# A nanobody against a Mucorales protein N-terminal glutamine amidohydrolase

The target is protein N-terminal glutamine amidohydrolase from Mucorales: MNHLNQSEPLNLAKQDLIYTRCYCEENIYMLCKLISEKDEPSLEFCNVVFISNPNKTIPVWSQTACVDAYPVVWDYHVILYYYDNVRSVVYDFDSILPFPCASEEYVKKSFYPNLVIPDMFKRYSRLIPAVDYLRGFASDRSHMLKDGLYHAPPPTYPAIKTPKNTMNLPEYIDMEYTVDPIYGVVVDENTFFKALQYRT

The starting nanobody, numbered sequentially along its chain: QVQLVESGGGLVQAGGSLRLSCAASGFTFDIVVAYWYRQAPGKEREWVAAINFDDDLTEYADSVKGRFTISRDNAKNTVYLQMNSLKPEDTAVYYCYVFVFAFYWGQGTQVTVSA

This is the structural model for those sequences.
Amino acid sequence: MNHLNQSEPLNLAKQDLIYTRCYCEENIYMLCKLISEKDEPSLEFCNVVFISNPNKTIPVWSQTACVDAYPVVWDYHVILYYYDNVRSVVYDFDSILPFPCASEEYVKKSFYPNLVIPDMFKRYSRLIPAVDYLRGFASDRSHMLKDGLYHAPPPTYPAIKTPKNTMNLPEYIDMEYTVDPIYGVVVDENTFFKALQYRT
Amino acid sequence: QVQLVESGGGLVQAGGSLRLSCAASGFTFDIVVAYWYRQAPGKEREWVAAINFDDDLTEYADSVKGRFTISRDNAKNTVYLQMNSLKPEDTAVYYCYVFVFAFYWGQGTQVTVSA
């Protein structure tokens, strides 16, 4: 993954990016932070996407964690969507697909949009402009603690906080709508696919 | 192409009222959520109000609560901002910002409140 792609809109080399396994919300936060520092104008084309549902059971294919042909069932998953009216691509650190991946390929291979799935597995998405995510997101990583031990080793950098919040990750995962702009908008899957410029 | 056109700005004396409109066109889908932002000279753009088109849930910045009202007309794909009891501090360019299937900024409309 160390070579630059002529279609890569942000000139990012995946191996140079901050990555902590099981902390997808922070991996995407740090990606947005890098973009804001390296190429601030491009941040307006970036949207953070939280994918979840009321049951915390969202199936996603083409993930590193997939076993054989089965999807992984995440409680939530976080990706970055880039759209500048010319290029439409997805950055998913935990996907086996290209980084970034063309949105059409990402949708087809990650969600299998023609597959009918039971309602309990239906995916909803929260889309947040990257600038709002950087301004509003905070996590004290308490969701990963069980009996005083982290389920997975936390990032080595300090916990992300804002003046107002030390932990609002649950608000981003919850697929009920809020009007506070730091949480963006919640959409059903058809609207999400249209946002990704996917055509049925 | 999605287009947003703000209107209703202008010059008004303190204590007066204005109603801003943001008409959205160029798409076949309804607005999901809309916001008003404003930017005063030399300041960063700041959020003012929000409305969810599904349930009319609204929220306001503290500086405008009780004075401003956001509303919508789905048939016209239009968002409104009723601004009452205007203060010189409300002087700014006002922008609508909407989500349809992506986030879009309007071009802005000037509001000037004289003492």

Nothing here has been assayed; every structure and every effect on binding is a model's prediction.

## CDR1, CDR2 and the target's Y177 loop

The first mutant combines V33I in CDR1 with N52M in CDR2. Provided both are present, the binder's predicted hold on the target stays about the same. I33 keeps valine's contact with target V185 but trades Y177 for V179, while M52 keeps asparagine's contact with Y177 and adds V179. The extra hydrophobic bulk brings no net benefit, and the starting design remains the running best.

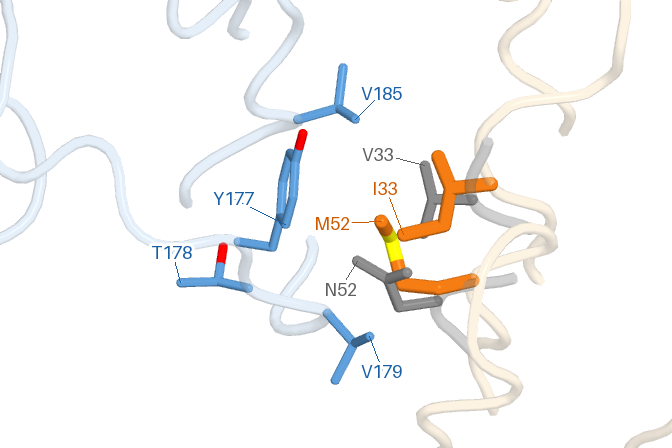
V33I and N52M beside target Y177, T178, V179 and V185, with old side chains gray, new ones orange and target residues blue. Dashes in these pictures mark polar contacts in a single prediction; the description keeps to bonds found in a majority of the models.

The CDR2 mutation D54E improves predicted target engagement. Aspartate has no steady partner, whereas glutamate lies against target Y177. The charge is unchanged, so the extra methylene probably supplies the reach. Although binder F103 loses touch with target L127, D54E joins the running best.

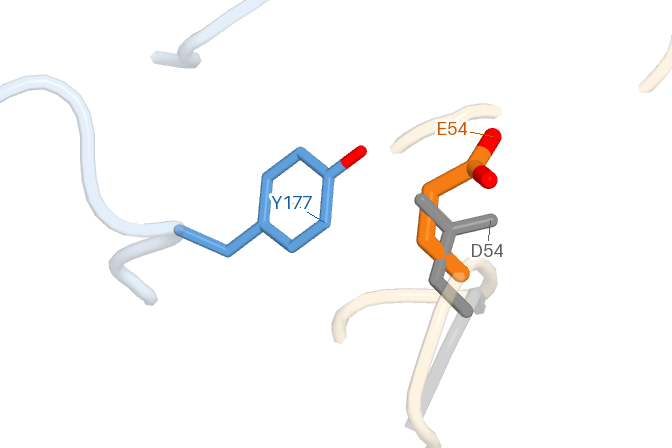
D54E beside target Y177.

With V32K in CDR1, the modelled complex seems more tightly bound. Valine rests on target V185; the longer lysine meets T191 in a helix. Elsewhere, binder N52 gains a hydrogen bond to the target's T178 backbone, F101 meets target K194, and F103 recovers L127. The benefit may therefore come from the whole interface settling differently. V32K is carried forward.

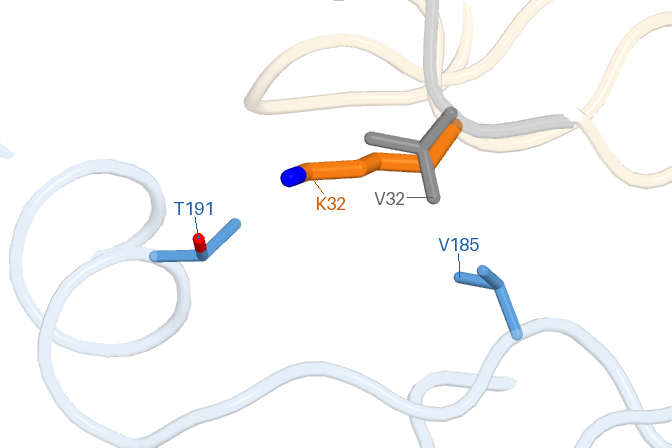
V32K with target V185 and T191.

## Positions 50 and 101

The next mutant pairs A50T in CDR2 with F101L in CDR3, for a predicted gain in affinity. T50 keeps alanine's packing against target V179 and adds a hydrogen bond to its backbone, something a methyl side chain cannot offer. L101 touches both K194 and A195 on the target helix, where phenylalanine reaches only K194. Either mutation could be responsible, and both enter the running best.

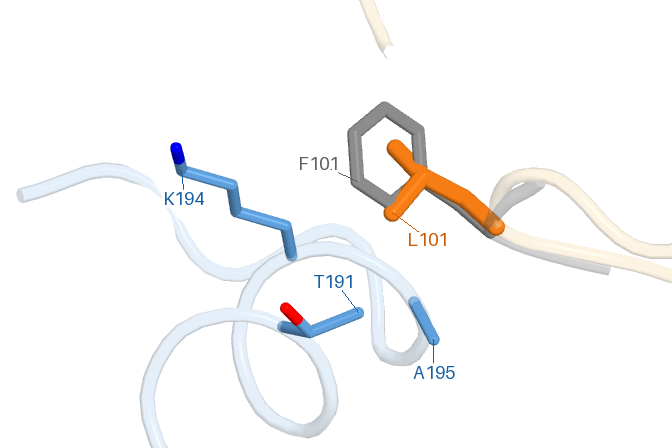
F101L with target T191, K194 and A195.

## The base of CDR3 and the CDR1 region

The computed effect of Y97G, at the base of CDR3, is strongly detrimental. Tyrosine only grazes target P129, and glycine has no steady contact. The larger changes are in CDR2: T50 stops packing on V179, N52 loses its hydrogen bond and E54 leaves Y177. Framework W47 gains target D180, without making up the loss. Y97 may support the binder's shape or orientation, and it stays.

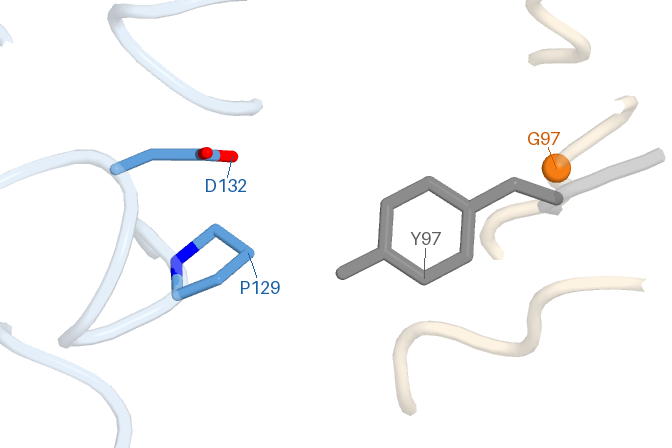
Y97G with target P129 and D132.

Provided D30E is the only change, the binder's grip is expected to hold. Neither acid makes steady contact from this CDR1 position, so the extra length that helps at position 54 appears to have nothing to reach. The running best keeps D30.

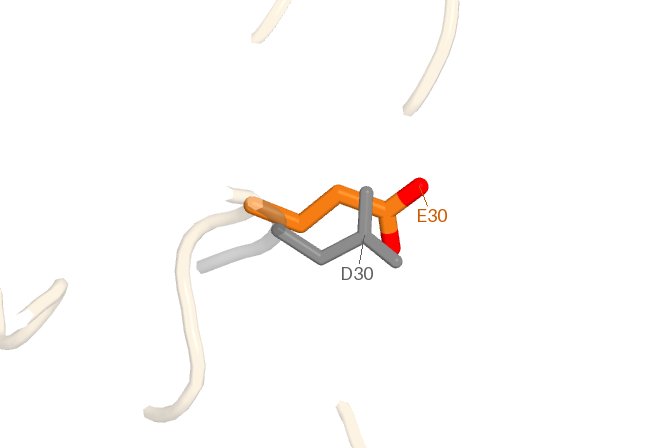
D30E, with no target residue close enough to be drawn.

Y35S, also in CDR1, sharply reduces predicted engagement relative to the running best. Tyrosine packs against target P181, a common pairing of an aromatic face with a proline ring. Serine hardly reaches it, and N52's hydrogen bond disappears too. Keeping a hydroxyl evidently cannot replace the ring, so Y35 stays.

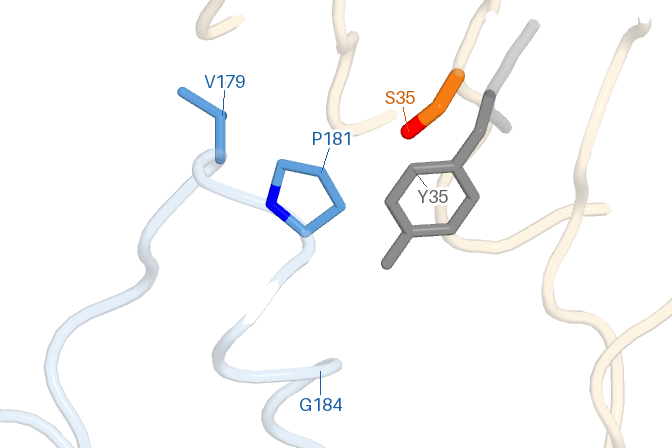
Y35S with target V179, P181 and G184.

## Position 52 and the target backbone

With N52D, the modelled complex seems far more loosely bound. Asparagine packs on target Y177 and hydrogen-bonds to the T178 backbone; aspartate loses that bond and only brushes Y177. Binder E54 also leaves Y177, and F103 leaves target N47.

Aspartate matches asparagine in size but lacks its hydrogen-bond donor and adds a charge to an already acidic CDR2. Methionine is tolerated in the first mutant, alongside V33I and before this bond appears, so the charge may matter as well as the missing donor. N52 is retained.

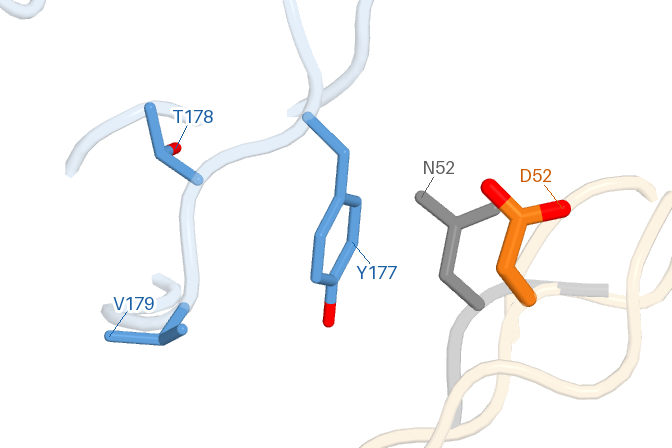
N52D with target Y177, T178 and V179.

## CDR3 against the target's strands and helix

Combining F99Y and L101F gives a large predicted loss in affinity. F99 sits on the target's hydrophobic strand residues L127, V185 and V187; tyrosine keeps only the valines. F101 gives up leucine's contact with K194 and just skims A195. N52's hydrogen bond goes, as do F103's contacts with N47 and L127.

A hydroxyl may fit this nonpolar patch poorly, but the return to F101 could also contribute. Neither mutation is kept.

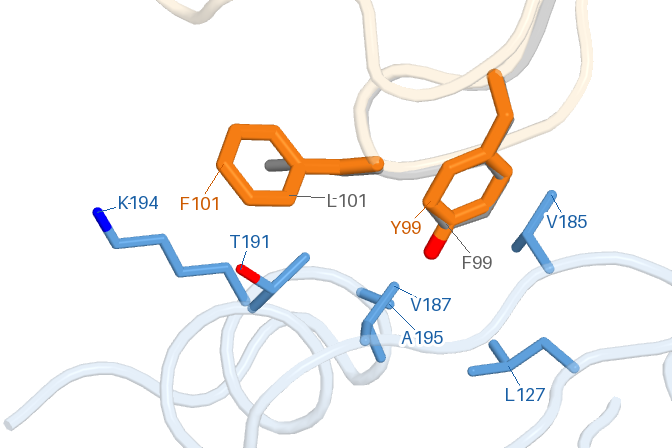
F99Y and L101F with target L127, V185, V187, T191, K194 and A195.

The predicted effect of F99V alone is severely detrimental. The model finds no reliable placement for the binder, so there are no new contacts to read. Valine is hydrophobic but probably too short to span L127, V185 and V187 as phenylalanine does. F99 stays.

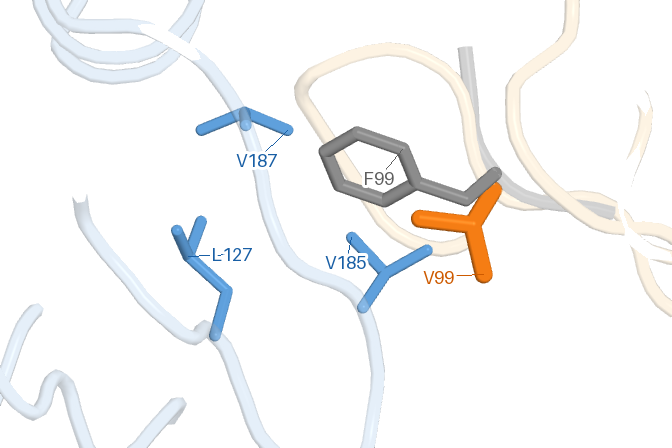
F99V, laid onto the earlier design's pose, with target L127, V185 and V187.

## Positions 50 and 97

Provided T50Y is present, the binder's hold is expected to loosen greatly. Tyrosine still packs on target V179 but loses threonine's backbone hydrogen bond. N52's bond, E54's contact with Y177 and F103's contact with N47 go with it. Since the small alanine also supports a complex here, the ring may be crowding CDR2 away from the target loop. T50 remains.

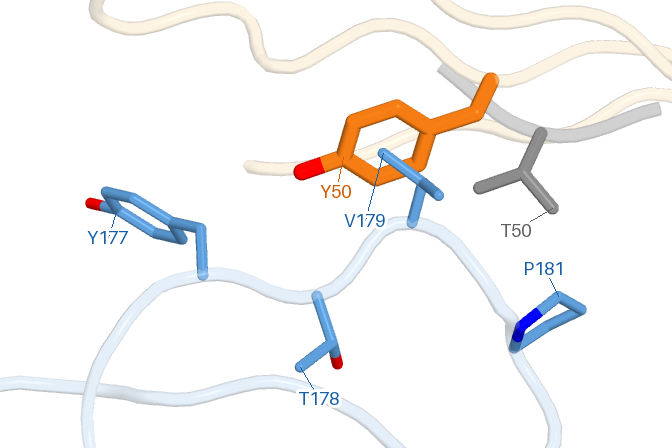
T50Y with target Y177, T178, V179 and P181.

Y97T leaves predicted engagement far below that of the running best. Threonine, like glycine, loses the faint contact with target P129. F103 picks up target I128 but loses N47, while N52's hydrogen bond and E54's packing again vanish. Glycine's flexibility cannot explain both results, which points instead to the missing tyrosine side chain. Its direct contacts alone do not explain so large an effect. Y97 is kept.

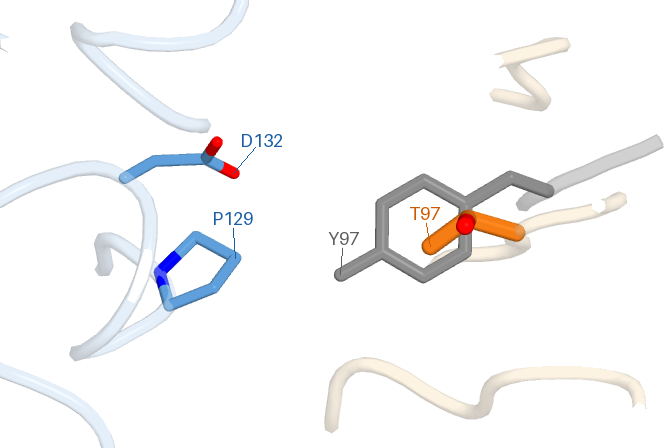
Y97T with target P129 and D132.

## Around target Y177, V179 and V185

With E54S, the modelled complex seems more loosely bound. Serine still touches target Y177, so the contacts offer no clear explanation. It may cover less of the ring than glutamate does, or the lost charge may matter. The running best keeps E54.

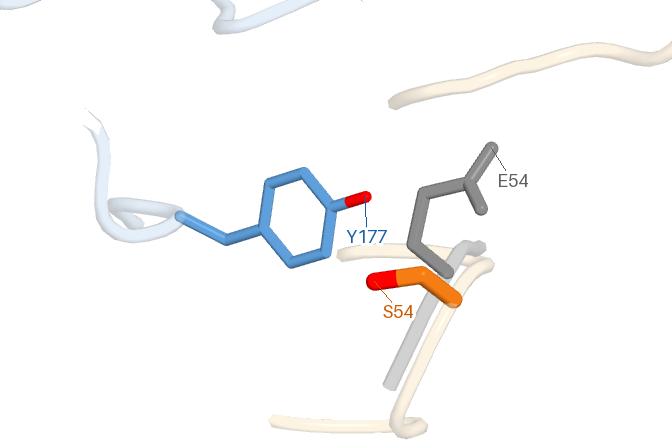
E54S beside target Y177.

V33A in CDR1 together with D56S in CDR2 gives essentially no change in predicted affinity. Alanine barely reaches target V185, on which valine packs, and F103 loses N47. Position 56 has no steady partner with either residue. Both positions seem permissive, though opposing effects could cancel. The running best is unchanged.

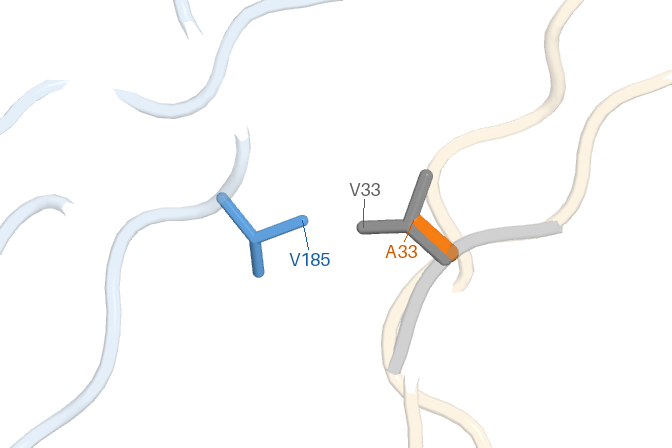
V33A beside target V185.

The computed effect of T50L with L101N is strongly detrimental, and no trustworthy pose emerges. Leucine cannot make T50's side-chain hydrogen bond to target V179 and, like tyrosine, adds bulk. Asparagine puts a polar amide where L101 packs against K194 and A195. Either could be the cause, and neither is kept.

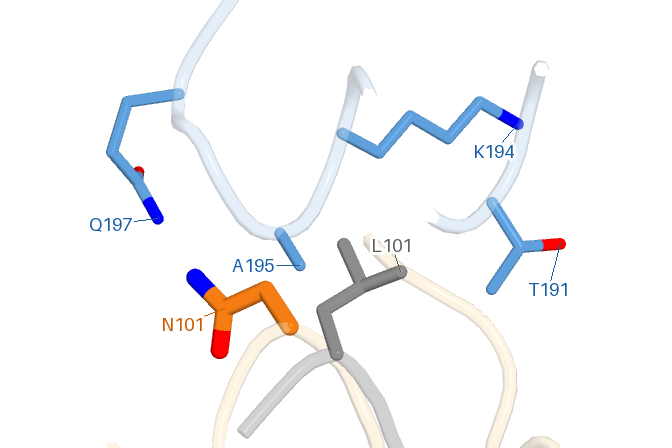
L101N with target T191, K194, A195 and Q197.

Provided E54G is present, the binder's predicted hold loosens. Glycine makes only glancing contact with target Y177, where glutamate packs. Aspartate, serine and glycine all fare worse than glutamate and all are shorter, which suggests that reach matters here. E54 stays.

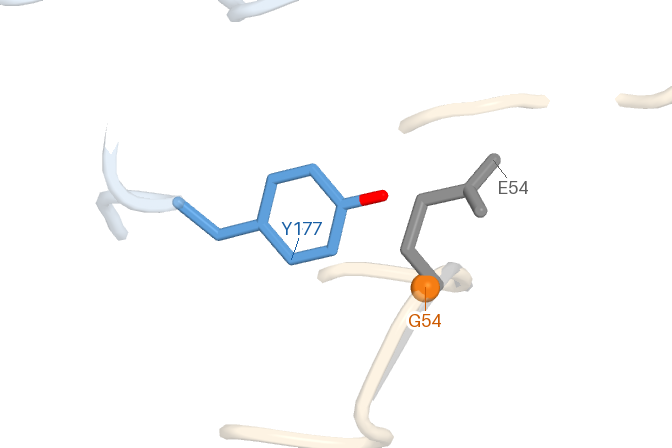
E54G beside target Y177.

## The complete interface

The best design overall carries V32K, A50T, D54E and F101L. It is predicted to bind far better than the start, with a confidently modelled interface.

Its sequence is: QVQLVESGGGLVQAGGSLRLSCAASGFTFDIKVAYWYRQAPGKEREWVATINFEDDLTEYADSVKGRFTISRDNAKNTVYLQMNSLKPEDTAVYYCYVFVLAFYWGQGTQVTVSA

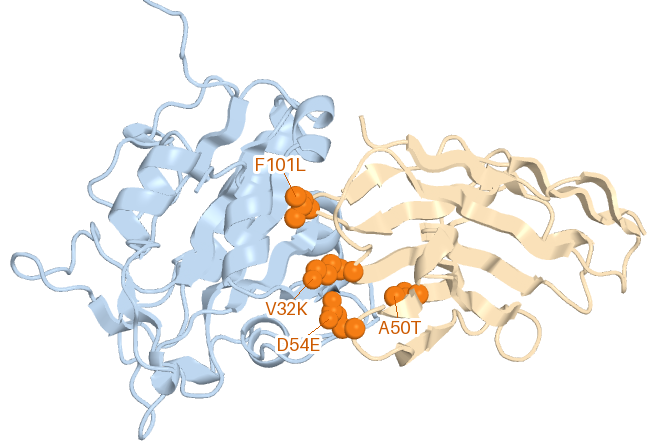
The whole final complex, with the target pale blue, the binder pale orange and side chains that differ from the start as orange spheres.

Along the target's Y177–V179 loop, the predictions favor compact, neutral hydrogen-bonding side chains at binder positions 50 and 52: threonine for the V179 backbone and asparagine for that of T178. The longer glutamate at 54 reaches Y177, with D55, L57 and E59 adding contacts along the loop. Target P181 is met by the aromatic rings of Y35 and W47, of which only Y35 is probed by mutation.

On the target's strands, the predictions favor phenylalanine at binder position 99, with F103 beside it covering N47, L127, P129 and V185. Binder F29 and L101 meet the helix at K194, although leucine's benefit is never separated from that of T50. Lysine at 32 and tyrosine at 97 are favored despite little lasting direct contact, while positions 30, 33 and 56 tolerate the changes tried.

The predictions disfavor shrinking Y35, Y97 or F99, shortening E54, placing a bulky residue at 50, or introducing aspartate at 52. Polar groups at 99 and 101 are also suspect, though each appears only alongside a second mutation.